Interviewer: The target is a bacterial Roadblock/LAMTOR2 domain-containing protein: MGRMDDACKNVVTAVEGAIACGVVDLDTGMLLGINNGAQYTQTLNEIVAAATMDMFRGPNIMRIQQMVRVHRGLPENGENYFDEVHIVSKNNFHFAKTLRGGRAVIMLVTRKSTNIGMGWAQLRAAIPSVEPLVP

The starting binder is a nanobody, numbered sequentially: QVQLVESGGGLVQAGGSLRLSCAASGYTDGIHANGWFRQAPGKEREGVAAMRIDDGTTLYADSVKGRFTISRDKGKNTVYLQMDSLKPEDTATYYCAAFIKGPDGSIERHWGQGTQVTVSS

Predicted structure:
Amino acid sequence: MGRMDDACKNVVTAVEGAIACGVVDLDTGMLLGINNGAQYTQTLNEIVAAATMDMFRGPNIMRIQQMVRVHRGLPENGENYFDEVHIVSKNNFHFAKTLRGGRAVIMLVTRKSTNIGMGWAQLRAAIPSVEPLVP
Amino acid sequence: QVQLVESGGGLVQAGGSLRLSCAASGYTDGIHANGWFRQAPGKEREGVAAMRIDDGTTLYADSVKGRFTISRDKGKNTVYLQMDSLKPEDTATYYCAAFIKGPDGSIERHWGQGTQVTVSS
Repeated sequence: MGRMDDACKNVVTAVEGAIACGVVDLDTGMLLGINNGAQYTQTLNEIVAAATMDMFRGPNIMRIQQMVRVHRGLPENGENYFDEVHIVSKNNFHFAKTLRGGRAVIMLVTRKSTNIGMGWAQLRAAIPSVEPLVP
Repeated sequence: QVQLVESGGGLVQAGGSLRLSCAASGYTDGIHANGWFRQAPGKEREGVAAMRIDDGTTLYADSVKGRFTISRDKGKNTVYLQMDSLKPEDTATYYCAAFIKGPDGSIERHWGQGTQVTVSS
């Protein structure tokens, strides 16, 4: 099990109600590390990684970033518009935060019984251990 | 507007090797990264290998590390996947991917039609 997988496991273990944690490379959609709890699940997989890439690097969100910078008189810089994203789906909470200046994203999926503050606290606490592992 | 064509798939005995090719044509100037993904029947598509073109960084799924190698021929706009020490669990349809990065940093994915790899015992 890789060191990134261990960091994801630590987040899942630390958050009551967590069902998955993973890290996605935003240039390629490759999962750099993943923990899907005790059984194989579709919670974090290549489809979710692709959706995450679209959310942070899709043409529409990057166009919004460009428009904001143009309005402010700033040159285009290619930075991500979103830094942190919280999504409430029908069955789950989703937490996502950029790493390494937007080269990657760490993601946490939980049940709705999870304390949202704890979810964010543990996800952010993982950053020092996961950021150096992003290639 | 970019088109990707995979080739090199086939039937091979366990322990054997195959080399997949992916030729890119059309609008190729924006390709920032290439990848290989695979999908076995009844399973979800998974990433196998990827390469960033600007710095040559390669990424591999743990299940293929040490057995598969991604490479690229710049002159031919072709990316390769060398697959050695093949196992029956490598049986899948293999898809080439191109990741086109716009000047604003946006990334769009493009897929080939896939090539079948079957590894027999």

Designer: Every structure and change in binding here is computed, not measured.

Interviewer: What does the binder substitution pair Pro103→Leu + Gly105→Pro do?

Designer: In CDR3, Pro103 grazes target Glu76, and Gly105 grazes target Arg57, Met62 and Gly78. Computed binding goes down sharply. Leu103 finds no lasting partner, while Pro105 meets target Met62, Arg63 and Gln66. Binder Ile107 loses its backbone hydrogen bond with target Arg57, suggesting that moving the rigid proline reshapes the loop.

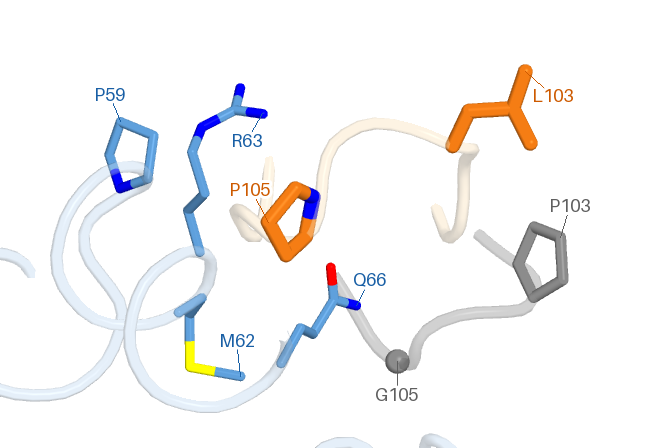
Pro103→Leu + Gly105→Pro, old binder overlaid on the new pose, with old side chains gray, new ones orange, and target Met62, Arg63 and Gln66 blue. These views use one predicted model apiece and draw its polar contacts as dashes; the text follows the consensus of the predictions, so the two can differ.

Interviewer: And Phe99→Tyr + Asp104→Ser + Glu108→Val + Arg109→Phe?

Designer: Phe99 rests on target Thr28 and Met53, Asp104 skims the target helix around Met62, Glu108 has no stable contact, and Arg109 salt-bridges target Asp54. The predicted effect is strongly negative, with no reliable placement. Losing the salt bridge may contribute.

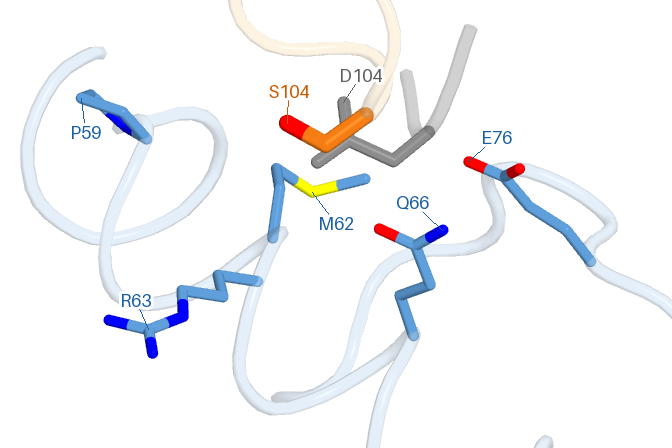
Asp104→Ser beside target Met62, Arg63 and Gln66.

Interviewer: What about Arg52→Asn + Gly105→Val?

Designer: Gly105 makes only light contacts, but Arg52, in CDR2, pairs with target Asp25 and Asp27 and hydrogen-bonds to the target's Pro135 backbone. Computed binding goes far down, and the docking is uncertain. Short, neutral asparagine probably cannot satisfy that acidic pair.

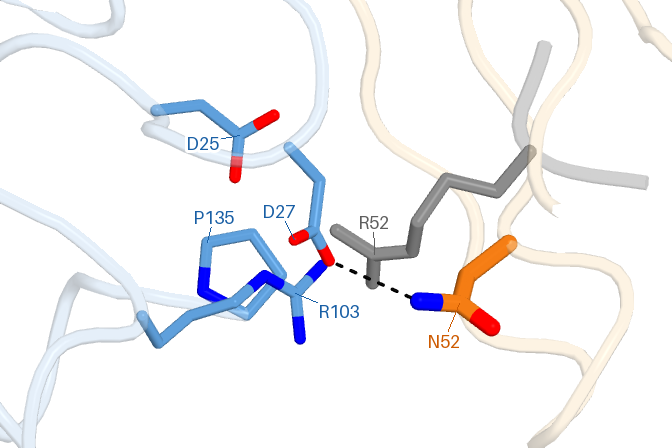
Arg52→Asn with target Asp25, Asp27 and Pro135.

Interviewer: How does Ala50→Phe + Pro103→Lys fare?

Designer: Binder Ala50, in CDR2, sits against target Thr28 and Met30, while Pro103 brushes target Glu76. The predicted effect is large and negative, leaving no trustworthy complex. Phenylalanine may be too bulky there, though its effect is not isolated.

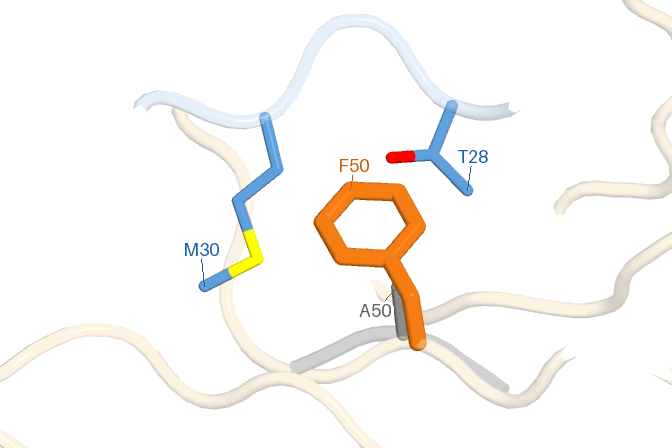
Ala50→Phe against target Thr28 and Met30.

Interviewer: And Thr57→Tyr + Phe99→Arg + Pro103→Asp + Arg109→Gln?

Designer: Thr57 touches target Pro135, Pro103 borders target Glu76, and Phe99 and Arg109 share target Met53. Computed binding goes down steeply, with no dependable pose. Putting a charge beside methionine or removing the Arg109 salt bridge could be responsible.

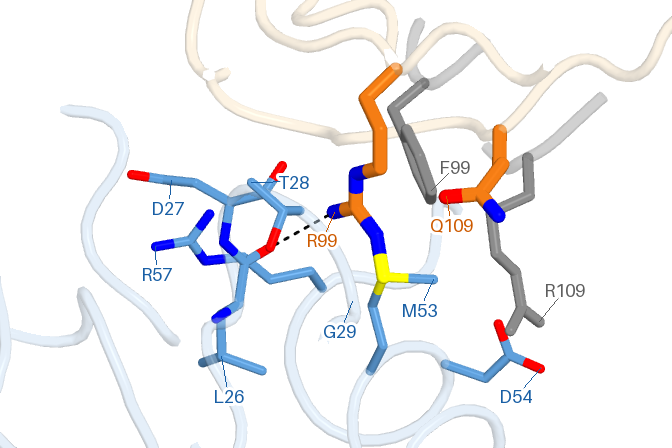
Phe99→Arg + Arg109→Gln near target Thr28, Met53 and Asp54.

Interviewer: What happens with Thr57→Ser + Phe99→Ser?

Designer: Thr57 leans on target Pro135, and Phe99 on target Thr28 and Met53. The predicted effect is positive, so this mutant becomes the template for further substitutions. Ser57 grazes target Arg103, and Ser99 hydrogen-bonds to the backbone of target Asp27. A small polar group may suit that loop better than a ring, but either serine could be helping.

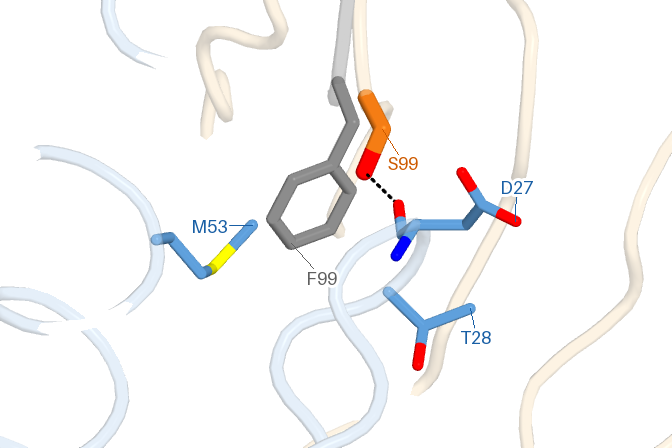
Phe99→Ser with target Asp27, Thr28 and Met53.

Interviewer: And Leu59→Ser + Asp104→Glu?

Designer: Leu59, in CDR2, covers target Asp25, Met30, Leu32 and Pro135, while Asp104 touches target Met62. Computed binding goes up, and both substitutions join the template. The new residues make only glancing contacts, although binder Ser57 settles against target Pro135. The contacts do not readily explain the gain.

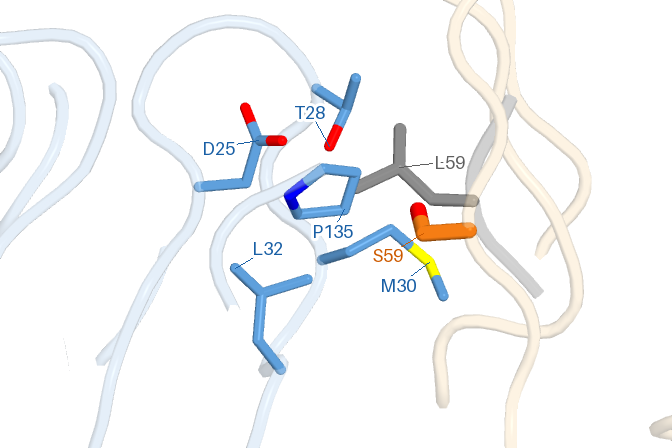
Leu59→Ser near target Met30, Leu32 and Pro135.

Interviewer: What about Asp55→Ser + Ser57→Asn + Ser59→Leu + Glu104→Ser?

Designer: Asp55 salt-bridges target Arg103 and Ser57 hydrogen-bonds to it, while Ser59 and Glu104 touch the target lightly. The predicted effect is strongly negative. Leu59 regains its packing and Ser104 meets target Met62, but both polar links to target Arg103 vanish, which is the likely cost.

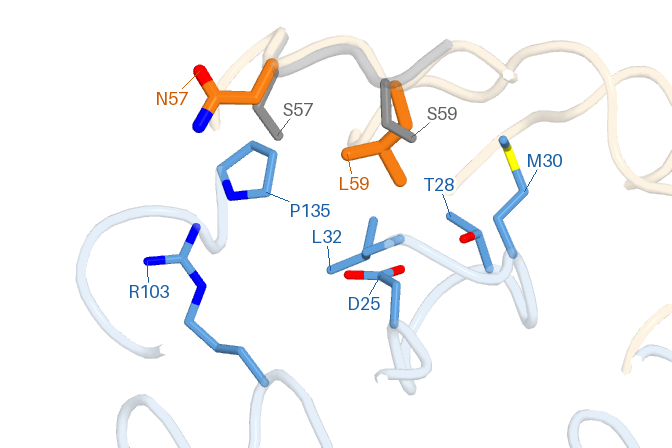
Ser57→Asn + Ser59→Leu with target Met30, Arg103 and Pro135.

Interviewer: How about Ser106→Trp + Ile107→Gln?

Designer: Ser106 nestles against target Pro59 and Met62, and Ile107 lies along target Arg57, bonding backbone to backbone. Computed binding goes far down, without a convincing pose. Tryptophan may crowd the helix, and glutamine may weaken nonpolar packing.

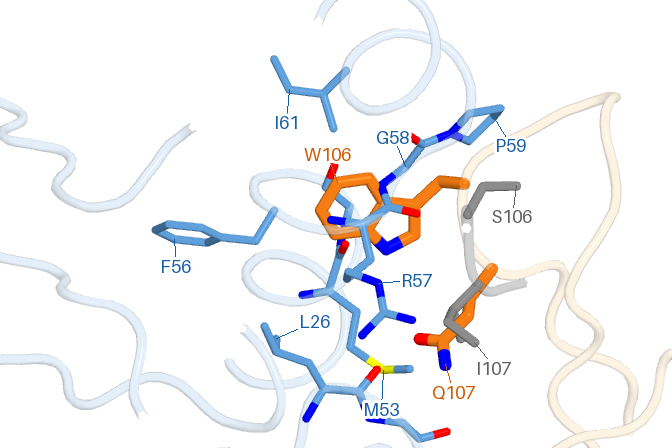
Ser106→Trp + Ile107→Gln overlaid on the template's pose, near target Met53, Arg57 and Pro59.

Interviewer: And Ser59→Gly + Ser99→Thr + Lys101→Arg + Arg109→Val?

Designer: Ser59 skims target Met30, Ser99 bonds to target Asp27, and Lys101 lies near the similarly charged target Arg57. In this template, Arg109 pairs with target Glu46 and touches target Met53. The predicted effect is very negative, and placement is unresolved. Valine cannot keep the salt bridge, one of several possible causes.

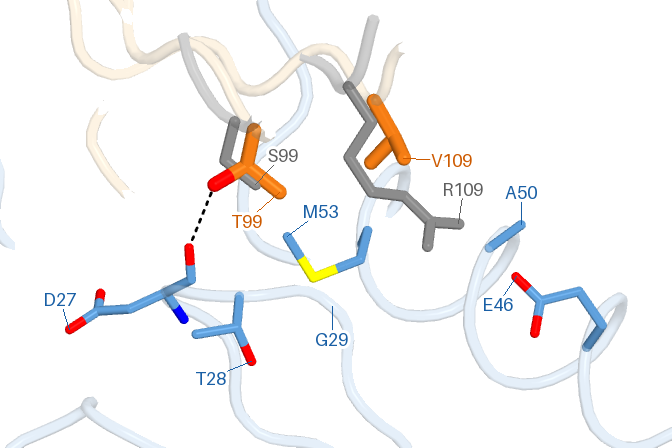
Ser99→Thr + Arg109→Val with target Asp27, Glu46 and Met53.

Interviewer: What does Asn34→Met + Glu104→Tyr do?

Designer: Asn34, in CDR1, has no lasting contact, and Glu104 brushes the helix around target Met62. Computed binding is essentially unchanged, so the template stays. Met34 remains unengaged, while Tyr104 lies across target Met62, Arg63 and Gln66 and bonds through its backbone to target Glu76. Extra contacts need not raise predicted affinity.

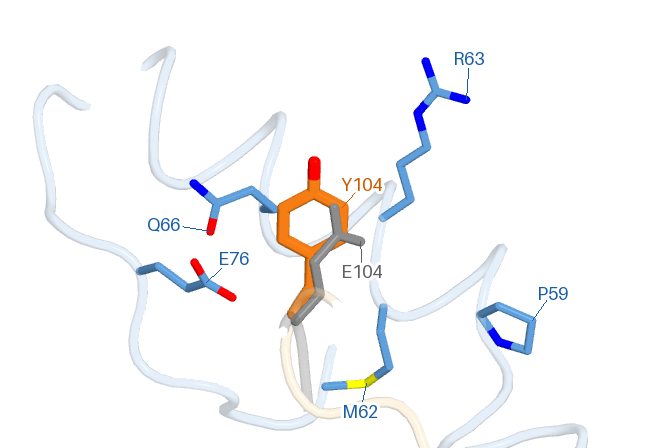
Glu104→Tyr beside target Met62, Arg63, Gln66 and Glu76.

Interviewer: And Ser106→Ile + Arg109→Lys?

Designer: Ser106 contacts target Pro59 and Met62, and Arg109 holds target Glu46 and Met53. Computed binding goes down sharply. Ile106 sits loosely, and Lys109 trades the salt bridge for a bond to the target's Thr28 backbone. The binder's own Glu46 now approaches target Glu46, probably adding repulsion. Keeping the positive charge does not preserve the pairing here.

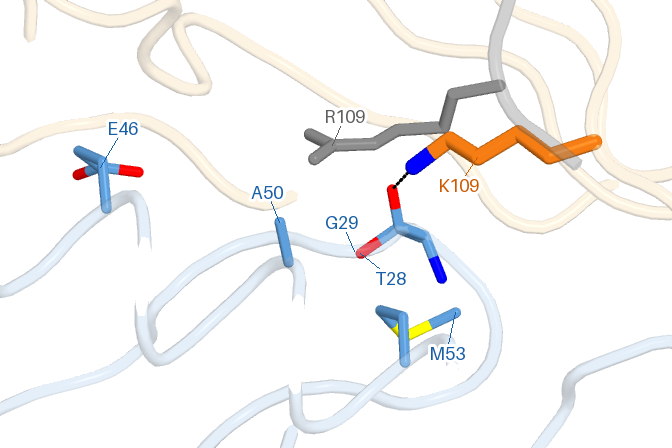
Arg109→Lys with target Thr28, Glu46 and Met53.

Interviewer: What about His32→Asn + Gly105→Ser?

Designer: His32, in CDR1, hydrogen-bonds to target Asp27, as the Gly105 backbone does to target Arg57. The predicted effect is negative. Both replacements merely graze those partners, so the lost hydrogen bonds may account for it.

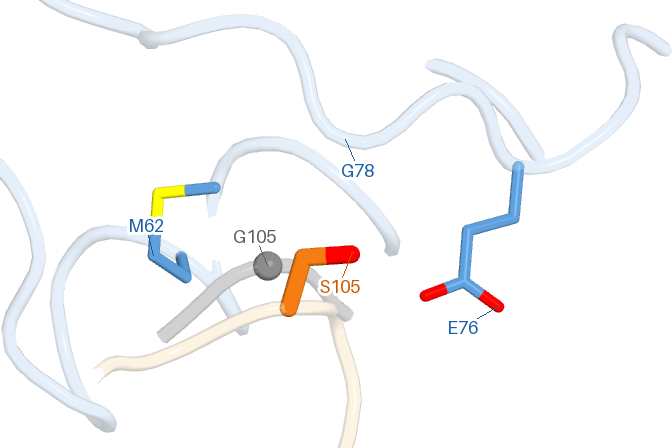
Gly105→Ser near target Met62, Glu76 and Gly78.

Interviewer: How does Ala50→Ser + Asp55→Tyr + Gly105→Trp + Arg109→Trp fare?

Designer: The old residues engage target Met30, Arg103, Arg57 and Glu46, respectively. Computed binding goes far down, and no credible pose emerges. Removing salt bridges while adding bulky rings probably disrupts the fit.

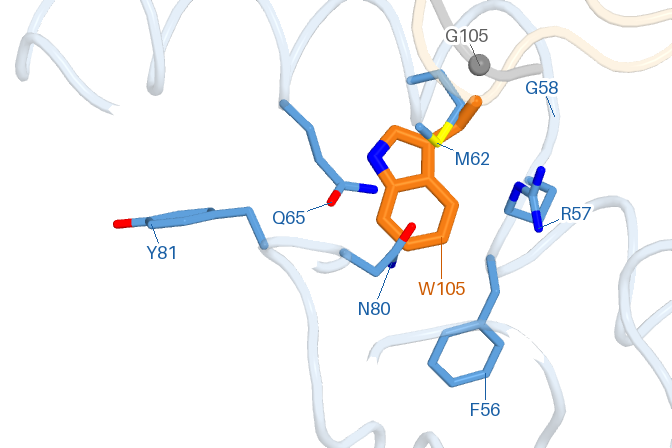
Gly105→Trp overlaid on the template's pose, near target Arg57, Met62 and Tyr81.

Interviewer: And Arg52→Ser + Ile107→Leu?

Designer: Arg52 bridges target Asp25 and Asp27, and Ile107 lines target Arg57. The predicted effect is strongly negative. Leu107 keeps the backbone bond and adds packing, but Ser52 hardly reaches target Asp27. The binder shifts, separating its Asp55 from target Arg103. Losing the arginine seems the likelier cause.

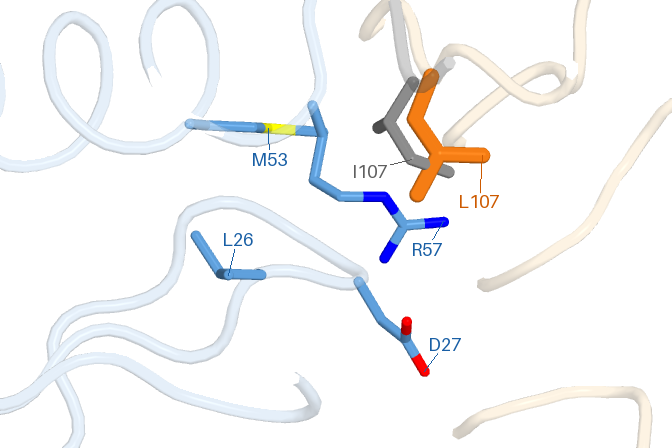
Ile107→Leu with target Asp27, Met53 and Arg57.

Interviewer: What about Asp29→Ser + Asn34→Met + Glu104→Tyr + Gly105→Asp?

Designer: Asp29 and Asn34 lack steady partners, Glu104 skims the target helix, and Gly105 bonds to target Arg57. Computed binding goes up, making this the template. Ser29 and Met34 stay unengaged, and Tyr104 covers target Met62, Arg63 and Gln66. Asp105 keeps the backbone bond, adds a salt bridge to target Arg57 and touches target Gly78. Binder Ala33 replaces His32 against target Asp27. Since Met34 and Tyr104 together were neutral before, the salt bridge is a plausible explanation, though Ser29 may contribute.

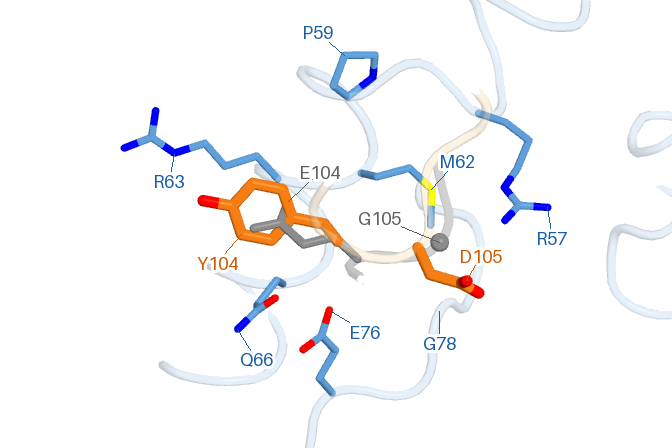
Glu104→Tyr + Gly105→Asp with target Arg57, Met62, Arg63 and Gln66.

Interviewer: Which design is best overall?

Designer: That one, with predicted binding far above the start. It carries Asp29→Ser + Asn34→Met + Thr57→Ser + Leu59→Ser + Phe99→Ser + Asp104→Tyr + Gly105→Asp.

Its sequence is: QVQLVESGGGLVQAGGSLRLSCAASGYTSGIHAMGWFRQAPGKEREGVAAMRIDDGSTSYADSVKGRFTISRDKGKNTVYLQMDSLKPEDTATYYCAASIKGPYDSIERHWGQGTQVTVSS

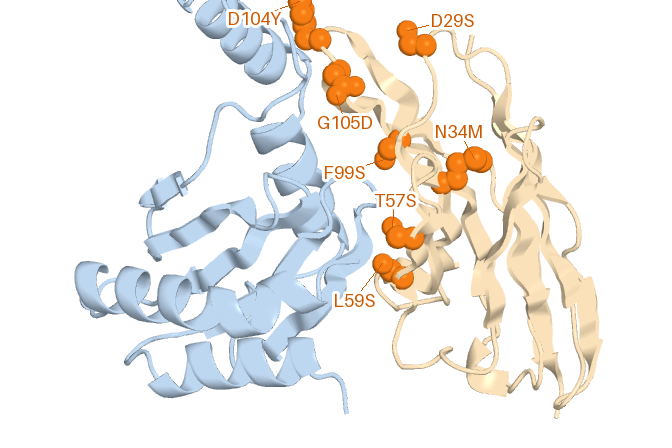
The final complex, target pale blue and binder pale orange, with side chains that differ from the start as orange spheres.

Interviewer: What does this target want from a binder?

Designer: The predictions favor complementary charges: binder Arg52 against target Asp25 and Asp27, Asp55 against target Arg103, and Asp105 against target Arg57. They favor small residues at binder positions 50, 57, 59 and 99, around the target's Asp27 loop and Pro135. In CDR3, they favor compact Ser106, nonpolar Ile107 with its backbone bond, and Arg109 along target Met53, while tolerating tyrosine at 104.

Every mutant replacing binder Arg52 or Arg109 fares much worse. So do those with bulk at 50 or 106, or proline, valine or tryptophan at 105. Those are the choices the predictions discourage, though each is inferred from combined substitutions.